Side-chain changes in a minibinder against ribosomal-protein-alanine N-acetyltransferase

A leucine in a helix, ringed by nonpolar binder side chains, is the landmark of the site examined on the target, ribosomal-protein-alanine N-acetyltransferase from Reinekea. Every complex described here is a computer model, and every binding outcome is a prediction rather than a measurement.

Target sequence: MTLSLVPALASELPYLAQLSSQSLDSTLGSDALQSYLIQQALFSLHAEGQPIGLLVQQVVLDEAELIQILIDPLFCGRGFAASALTYWHRGLALQGVSRVVLEVRQTNMPALALYQRAGYQSVGMRKNYYHYADSLVDAWVMALNLPAGPQGA

Starting binder, 63 residues: MIFMFAPKKVPISEETKKYILKMAKKIFDPKKAKIVLKEDDDFYYLYIEEDGVEFYIGFEKEK

The two are predicted to dock like this:
């Protein structure tokens, strides 16, 4: 079925906030999500007519940052995150964005695999960047260059 | 369906329309994709359909 990526509606915030609060990979609370919604930086992901996840971006000039992507656990393992990234990257390129960056905890192996398969490459590391329990966790900074389309001159 | 708004306002001009279409044709194969640019008083709207996937990208006009 077709994946949709659309600006989130205020009516979706309870679902998206619950999804974020249940994820070990997210630090975004309801206030942060509402702020991103107002900035038109929060997207809901839909499949088969229902919400299944979220994506939060920031775009400055020709560079975008992936702040967060989450898929509802009931929909994991079906390729929706990969499809969302593919369509999101195409949408960014249509807006003139040429580069995407993100930060990911080094211990987040599923996210690392997802980003590597999408073509992101490590371009730096932030030591002791995340607080997690009583320890600090390093983060990779990863980047993807968005190429010109295949029909370019 | 992919629906997005570009975060930066764009000038009202023929150059803007040409640029939007140029970018669309670099990213999508014009022989496979339907590419349409429309507008109203406030926005340029880029519509693309390729292989059953629809993209709607809005570009707010700088007034």
């Amino acid at each position: 079925m077709t994946l949709s990526l659309v600006p989130a509606l205020a009516s979706e915030l309870p679902y998206l906030a619950q999804l974020s609060s249940q994820s070990l990979d997210s630090t975004l609370g309801s206030d942060a999500l509402q702020s991103y919604l107002i900035q038109q930086a929060l997207f809901s992901l839909h499949a088969e007519g229902q919400p299944i996840g979220l994506l939060v971006q920031q775009v400055v000039l020709d560079e975008a940052e992936l702040i967060q992507i989450l898929i509802d656990p009931l929909f994991c393992g079906r390729g929706f995150a990969a499809s969302a990234l593919t369509y999101w990257h195409r949408g960014l390129a249509l807006q003139g964005v040429s580069r995407v960056v993100l930060e990911v905890r080094q211990t987040n192996m599923p996210a690392l695999a997802l980003y590597q398969r999408a073509g992101y490459q490590s371009v730096g590391m932030r030591k002791n960047y995340y607080h997690y329990a009583d320890s600090l966790v390093d983060a990779w900074v990863m980047a993807l260059n968005l190429p010109a389309g295949p029909q370019g001159a | 369906m992919i629906f997005m708004f570009a975060p930066k306002k764009v000038p009202i001009s023929e150059e803007t329309k040409k640029y939007i279409l140029k970018m669309a044709k670099k990213i999508f194969d014009p022989k496979k994709a339907k590419i349409v640019l429309k507008e109203d008083d406030d926005f340029y709207y880029l519509y693309i359909e390729e292989d059953g996937v629809e993209f709607y990208i809005g570009f707010e006009k700088e007034k």

That leucine is target L94, which meets binder I27, F28, L46, I48 and I57. On the same helix, target Y87 and R90 face the binder's fourth strand, while the binder's first strand pairs with the target strand around L5. Changes always refer to the binder. Each candidate is made from, and compared with, the parent sequence, meaning the best design so far.

F28L+E50L has much lower predicted affinity. In the parent sequence, loop residue F28 lies against target R90 and L94, and E50 in the third strand forms a salt bridge with that arginine. Leucine cannot supply the charge, so weaker support for target R90 is a plausible cause, although the candidate cannot be placed reliably.

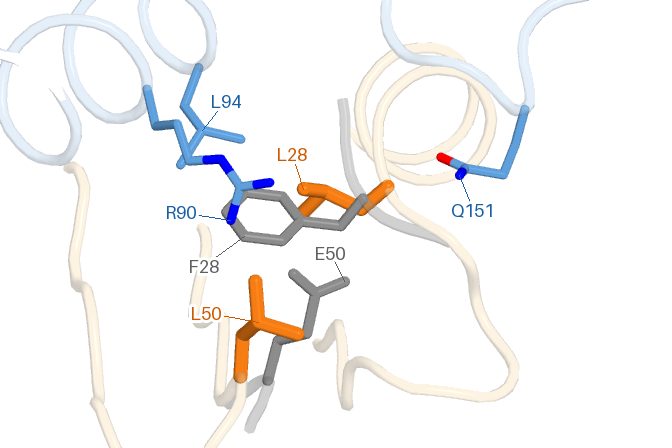
F28L+E50L overlaid on the parent pose near target R90 and L94, with old side chains gray, new ones orange and target residues blue. These views use one predicted model apiece and draw its polar contacts as dashes; the discussion ignores those that don't recur across predictions.

E50P+F55W is predicted to impair binding. Proline removes the salt bridge and suits a strand poorly, while tryptophan enlarges the fourth-strand ring that rests on target Y87 and R90. Either could be responsible, and the new contacts are uncertain.

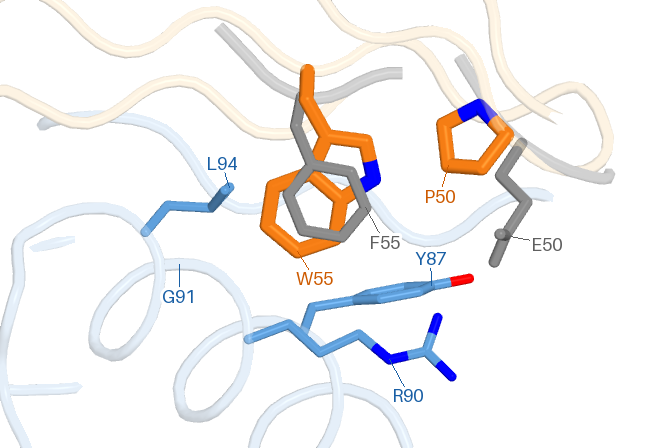
E50P+F55W with target Y87, R90, G91 and L94.

M1Q+I2F+F55M is less likely to bind, by the model. In the first strand, binder Q1 keeps the backbone pairing but loses a hydrogen bond to target S4, and binder F2 adds target L3 and A84 to its contacts. Binder M55 retains target Y87 but not R90, and target L94 trades binder F28 and I48 for F59. The added contacts apparently do not offset the losses.

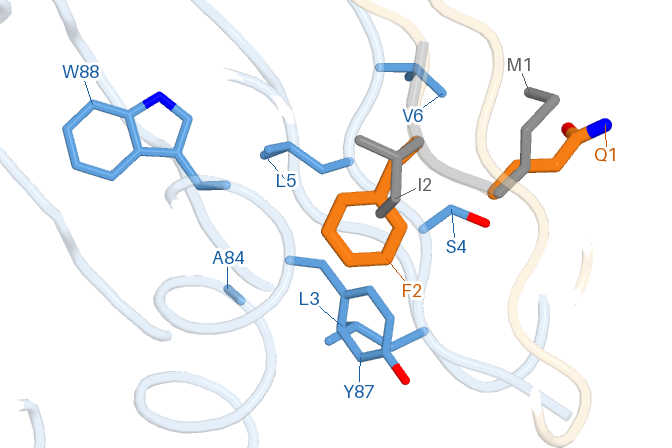
I2F and M1Q with target L3, S4, L5, A84 and Y87.

With D51E+F55I, predicted affinity is much lower, and no dependable pose emerges. Binder D51 sits in a loop without a steady target contact. Suspicion therefore falls on exchanging the ring beside target Y87 and R90 for a beta-branched side chain, though that change is not tested alone.

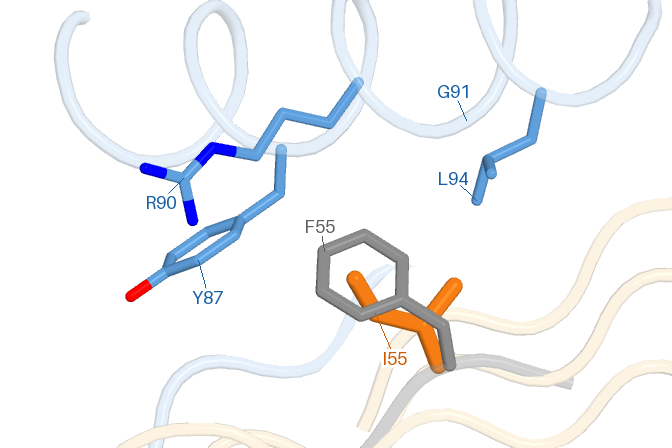
F55I with target Y87, R90, G91 and L94.

K26S+F55D is predicted to impair binding severely. Binder K26, in the helix, only grazes the target's tail around G149. Aspartate at 55 would bring a charge near target G91 and L94, which could be costly to bury, but the model is too uncertain to show it.

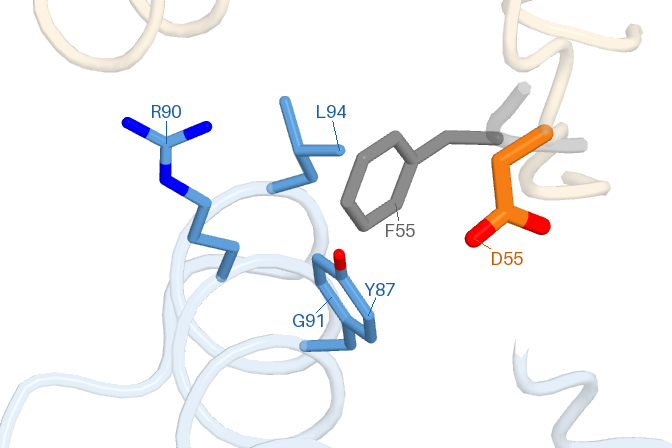
F55D overlaid on the parent pose, with target Y87, R90, G91 and L94.

By the model, F5Y+F55L is far less likely to bind. Binder F5, in the first strand, only brushes target Q40 and Q95 and gains a hydroxyl, while position 55 stays nonpolar but shrinks. With no trustworthy placement, contacts cannot explain the result.

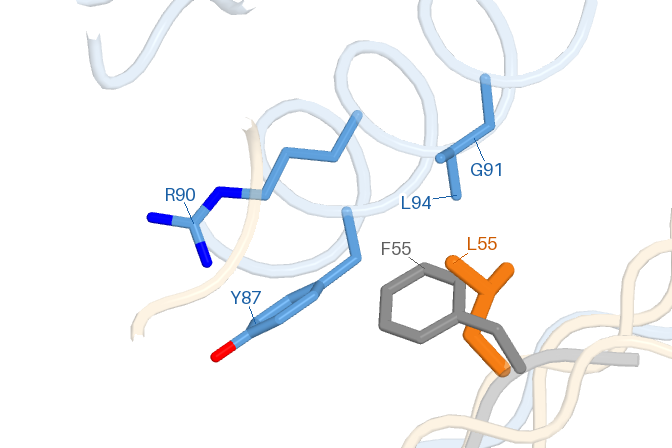
F55L with target Y87, R90, G91 and L94.

I57Q+F59L gives much lower predicted affinity and an unresolved pose. Both positions lie in the fourth strand, where I57 contacts target L94 and F59 lightly meets target L94 and Q95. A polar amide and a smaller neighbor probably cover the target leucine less well.

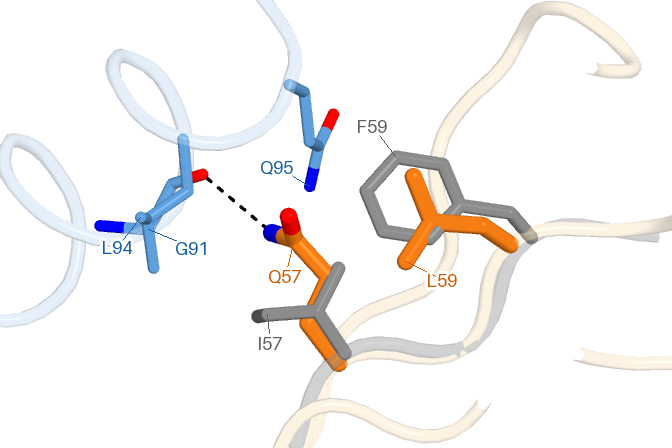
I57Q+F59L with target G91, L94 and Q95.

M1F+F28Y+L46I is predicted to impair binding heavily. It adds a ring where the binder pairs with target L3 and L5, and alters two neighbors of target L94, loop residue F28 and third-strand L46. The changes around the leucine are conservative, so the fit may be tight, but no reliable complex is available to assign the cause.

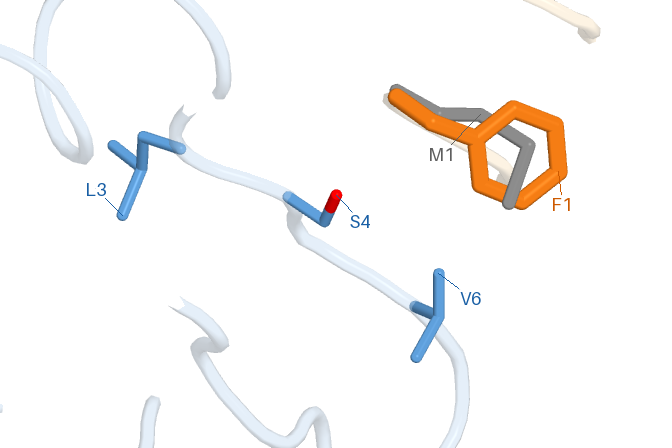
M1F with target L3, S4 and V6.

For F5N+F28W, predicted affinity is far lower. Asparagine makes the first strand more polar, and tryptophan may be too large for the space binder F28 fills beside target R90 and L94. The model settles on no clear arrangement.

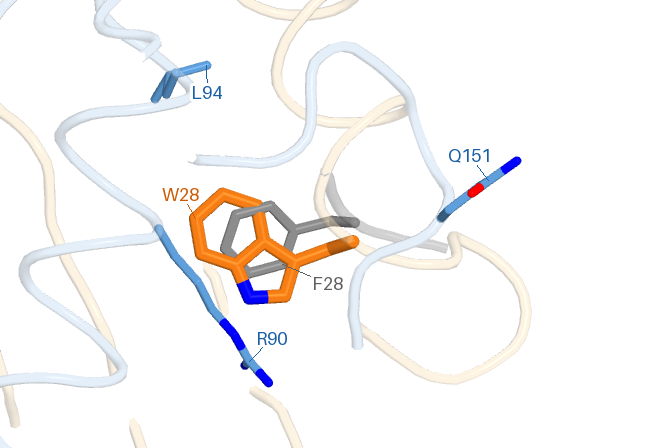
F28W with target R90, L94 and Q151.

M1G+F55L has much higher predicted affinity and becomes the parent sequence. Binder G1 gives up the hydrogen bonds of M1, and binder L55 only skims target Y87, G91 and L94. The pose shifts, however. Binder I2 leaves target Y87 and forms backbone hydrogen bonds with target S4 and L5, binder M4 replaces F3 in pairing with target L5, and binder F3 reaches target L3.

The strand thus seems to slide into a better register. F55L fares badly alongside F5Y, so its effect may depend on context, and neither change can be credited alone.

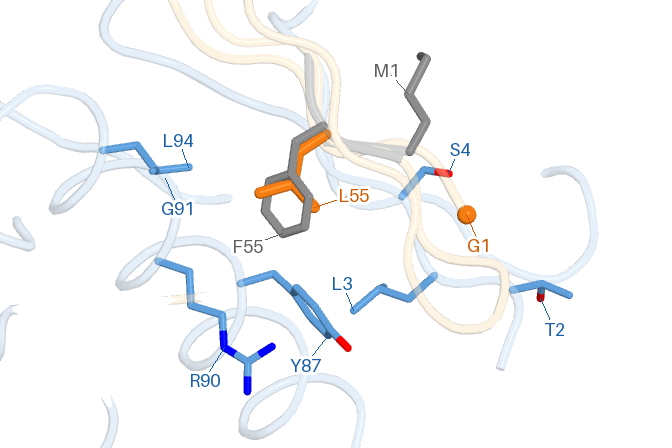
M1G+F55L with target T2, L3, S4, Y87, R90, G91 and L94.

F28T+F59V is much less likely to bind, by the model. In the shifted pose, binder F28 rests on target R90 and binder F59 on target L94 and Q95. Small branched side chains presumably cannot span the same distances, although their placement is uncertain.

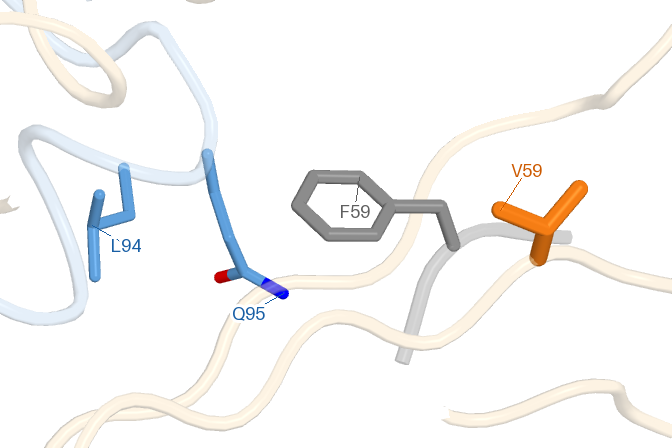
F59V overlaid on the parent pose, with target L94 and Q95.

Predicted affinity drops sharply with M4L+V53A, and the pose is undetermined. Binder M4 pairs with target L5 and lies across target V6 and P7, while V53 in the fourth strand contacts target Y87. Branched leucine may fit the first surface poorly, and alanine may fall short of the second.

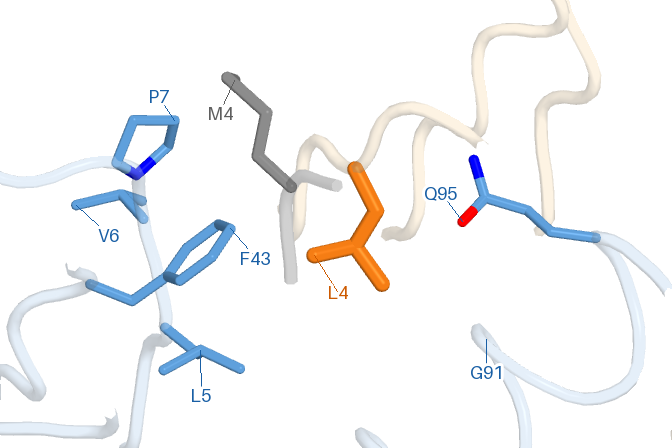
M4L overlaid on the parent pose, with target L5, V6 and P7.

F3Q+Y19E is predicted to impair binding greatly. Binder F3 nestles among target L3, L5 and Y87, whereas Y19 in the helix hardly reaches target G96. No credible pose results, but a polar amide in that nonpolar pocket is the likelier problem.

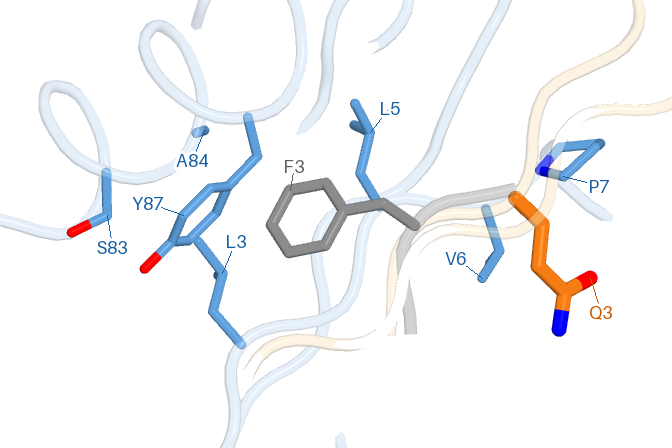
F3Q with target L3, L5, S83, A84 and Y87.

F3L+F59Y also has much lower predicted affinity, with no well-defined complex. Position 3 stays nonpolar but loses its ring, and position 59 gains a hydroxyl near target L94 and Q95. Both substitutions at binder F3 are consistent with a pocket that prefers an aromatic side chain, although neither is isolated.

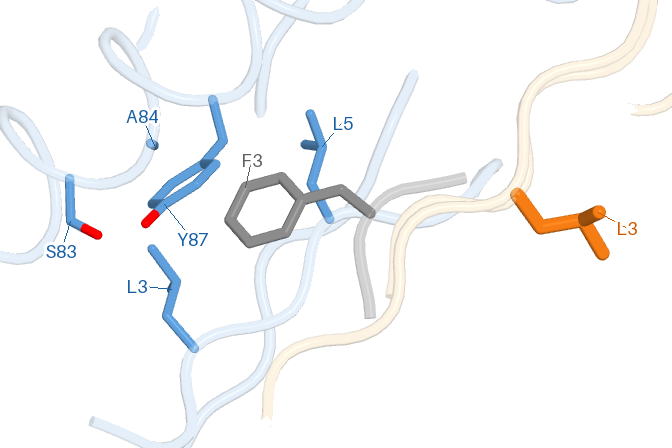
F3L overlaid on the parent pose, with target L3, L5, S83, A84 and Y87.

M4R+K32I is predicted to improve binding and is carried forward. Binder R4 preserves the pairing with target L5 and the contacts with target V6 and P7, probably because its unbranched stem resembles methionine. Loop position 32 has no steady target contact before or after, and binder Y19 gains one with target G149. These small differences do not clearly explain the gain.

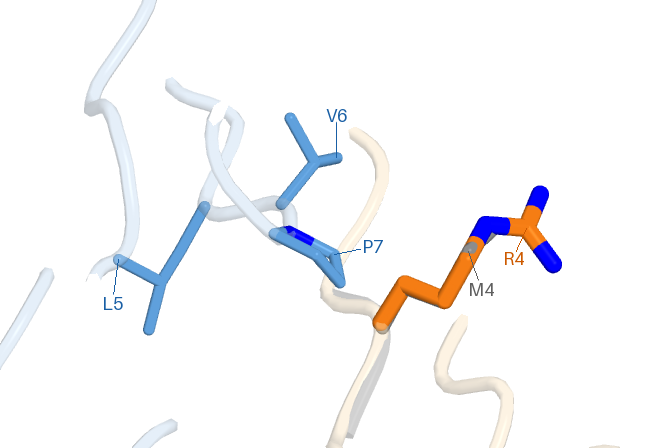
M4R with target L5, V6 and P7.

I2Y+K26S gives lower predicted affinity. Binder Y2 keeps the backbone hydrogen bonds and adds contacts with target S4 and V6. However, binder S26 loses the faint contact with target G149, and binder M23 loses target A148. A looser hold on the target's tail may outweigh the added ring.

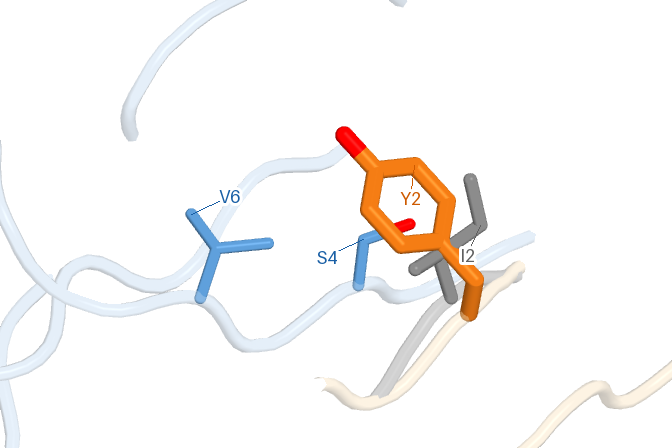
I2Y with target S4 and V6.

A6P+K8P+Y19E is more likely to bind, by the model, and becomes the parent sequence. In the loop after the first strand, binder P6 keeps the backbone hydrogen bond to target Q95 and adds contacts with target Q40 and F43. Binder P8 still meets target Q95 but loses the lysine's hydrogen bonds and its contact with target V59, and binder E19 releases target G149.

Elsewhere, binder F5 gains target F43, binder M23 gains target L94, and the salt bridge from binder E50 to target R90 returns, while binder I27 loses target A93 and binder G58 loses a hydrogen bond to target Q95. The prolines may stiffen the loop in a useful shape, but the three changes are not separated.

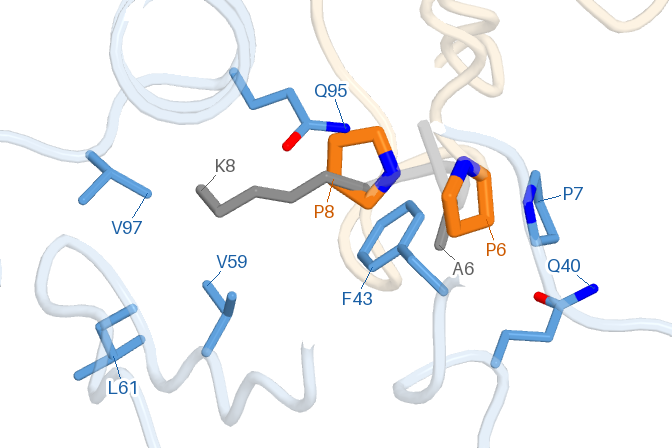
A6P and K8P with target Q40, F43, V59, L61 and Q95.

With R4G+A24L, predicted affinity is much lower. Binder G4 still pairs with target L5 but has no side chain to cover target V6 and P7. Binder L24, in the helix, makes fuller contact with target L94, yet binder I27 loses both target R90 and L94, and binder F5 loses target F43. Despite a few new contacts elsewhere, glycine may loosen the strand while leucine crowds out I27.

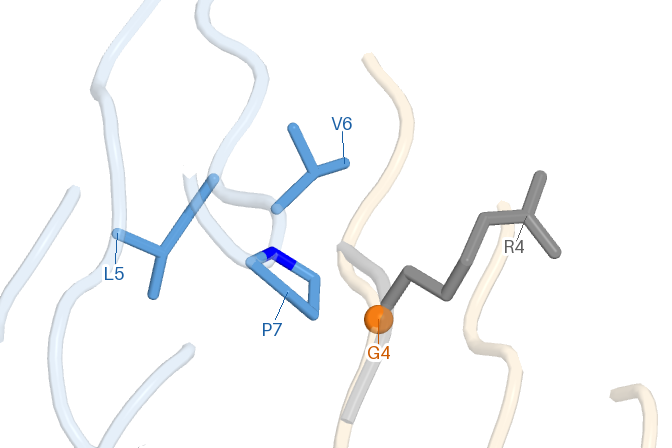
R4G with target L5, V6 and P7.

I2Y+F28Q is far less likely to bind, by the model, which finds no convincing pose. Tyrosine at 2 preserves strand pairing when combined with K26S, so losing the ring of binder F28 against target R90 is the stronger suspect.

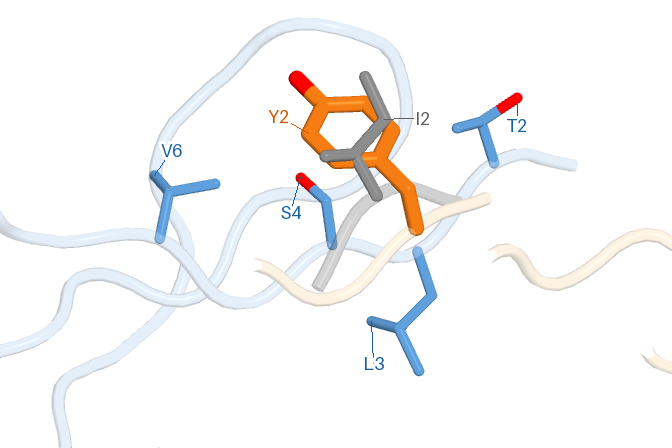
I2Y with target T2, L3, S4 and V6.

The best design overall carries M1G+M4R+A6P+K8P+Y19E+K32I+F55L. Its predicted affinity is much higher than that of the starting binder, and its interface is modeled with confidence.

Final sequence: GIFRFPPPKVPISEETKKEILKMAKKIFDPKIAKIVLKEDDDFYYLYIEEDGVELYIGFEKEK

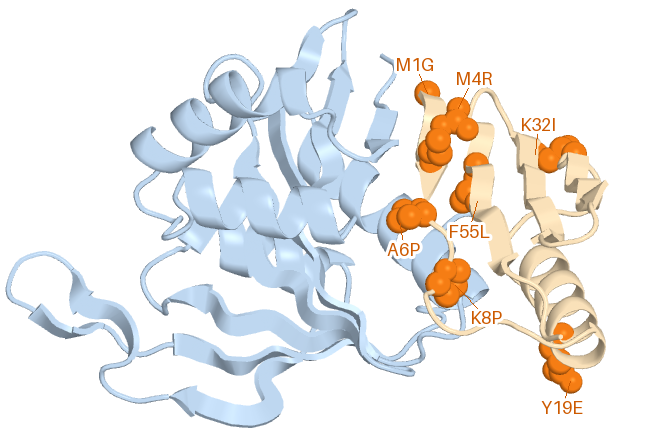
The whole final complex, with the target pale blue, the binder pale orange and side chains that differ from the start as orange spheres.

The predictions favor a binder that grips both the target's N-terminal strand and its helix. At the strand, they favor backbone pairing from binder positions 2 and 4 to target L5, an aromatic side chain at 3 among target L3, L5 and Y87, and a long, unbranched one at 4 over target V6 and P7. Binder F5 fits against target F43, W88 and G91, and prolines at 6 and 8 sit well beside target Q95.

At the helix, the models favor nonpolar cover for target L94 from binder M23, I27, L46, I57 and F59, with binder V53 against target Y87. Target R90 is best served by phenylalanine at 28 and an acidic side chain at 50. Glycine at 1 and leucine at 55 are favored as a pair.

Because every candidate combines changes, the cautions are inferences. The predictions argue against replacing the phenylalanines at 3, 28 and 59, placing polar side chains at 55 or 57, using glycine at 4, or adding bulk around target L94 at the expense of existing contacts.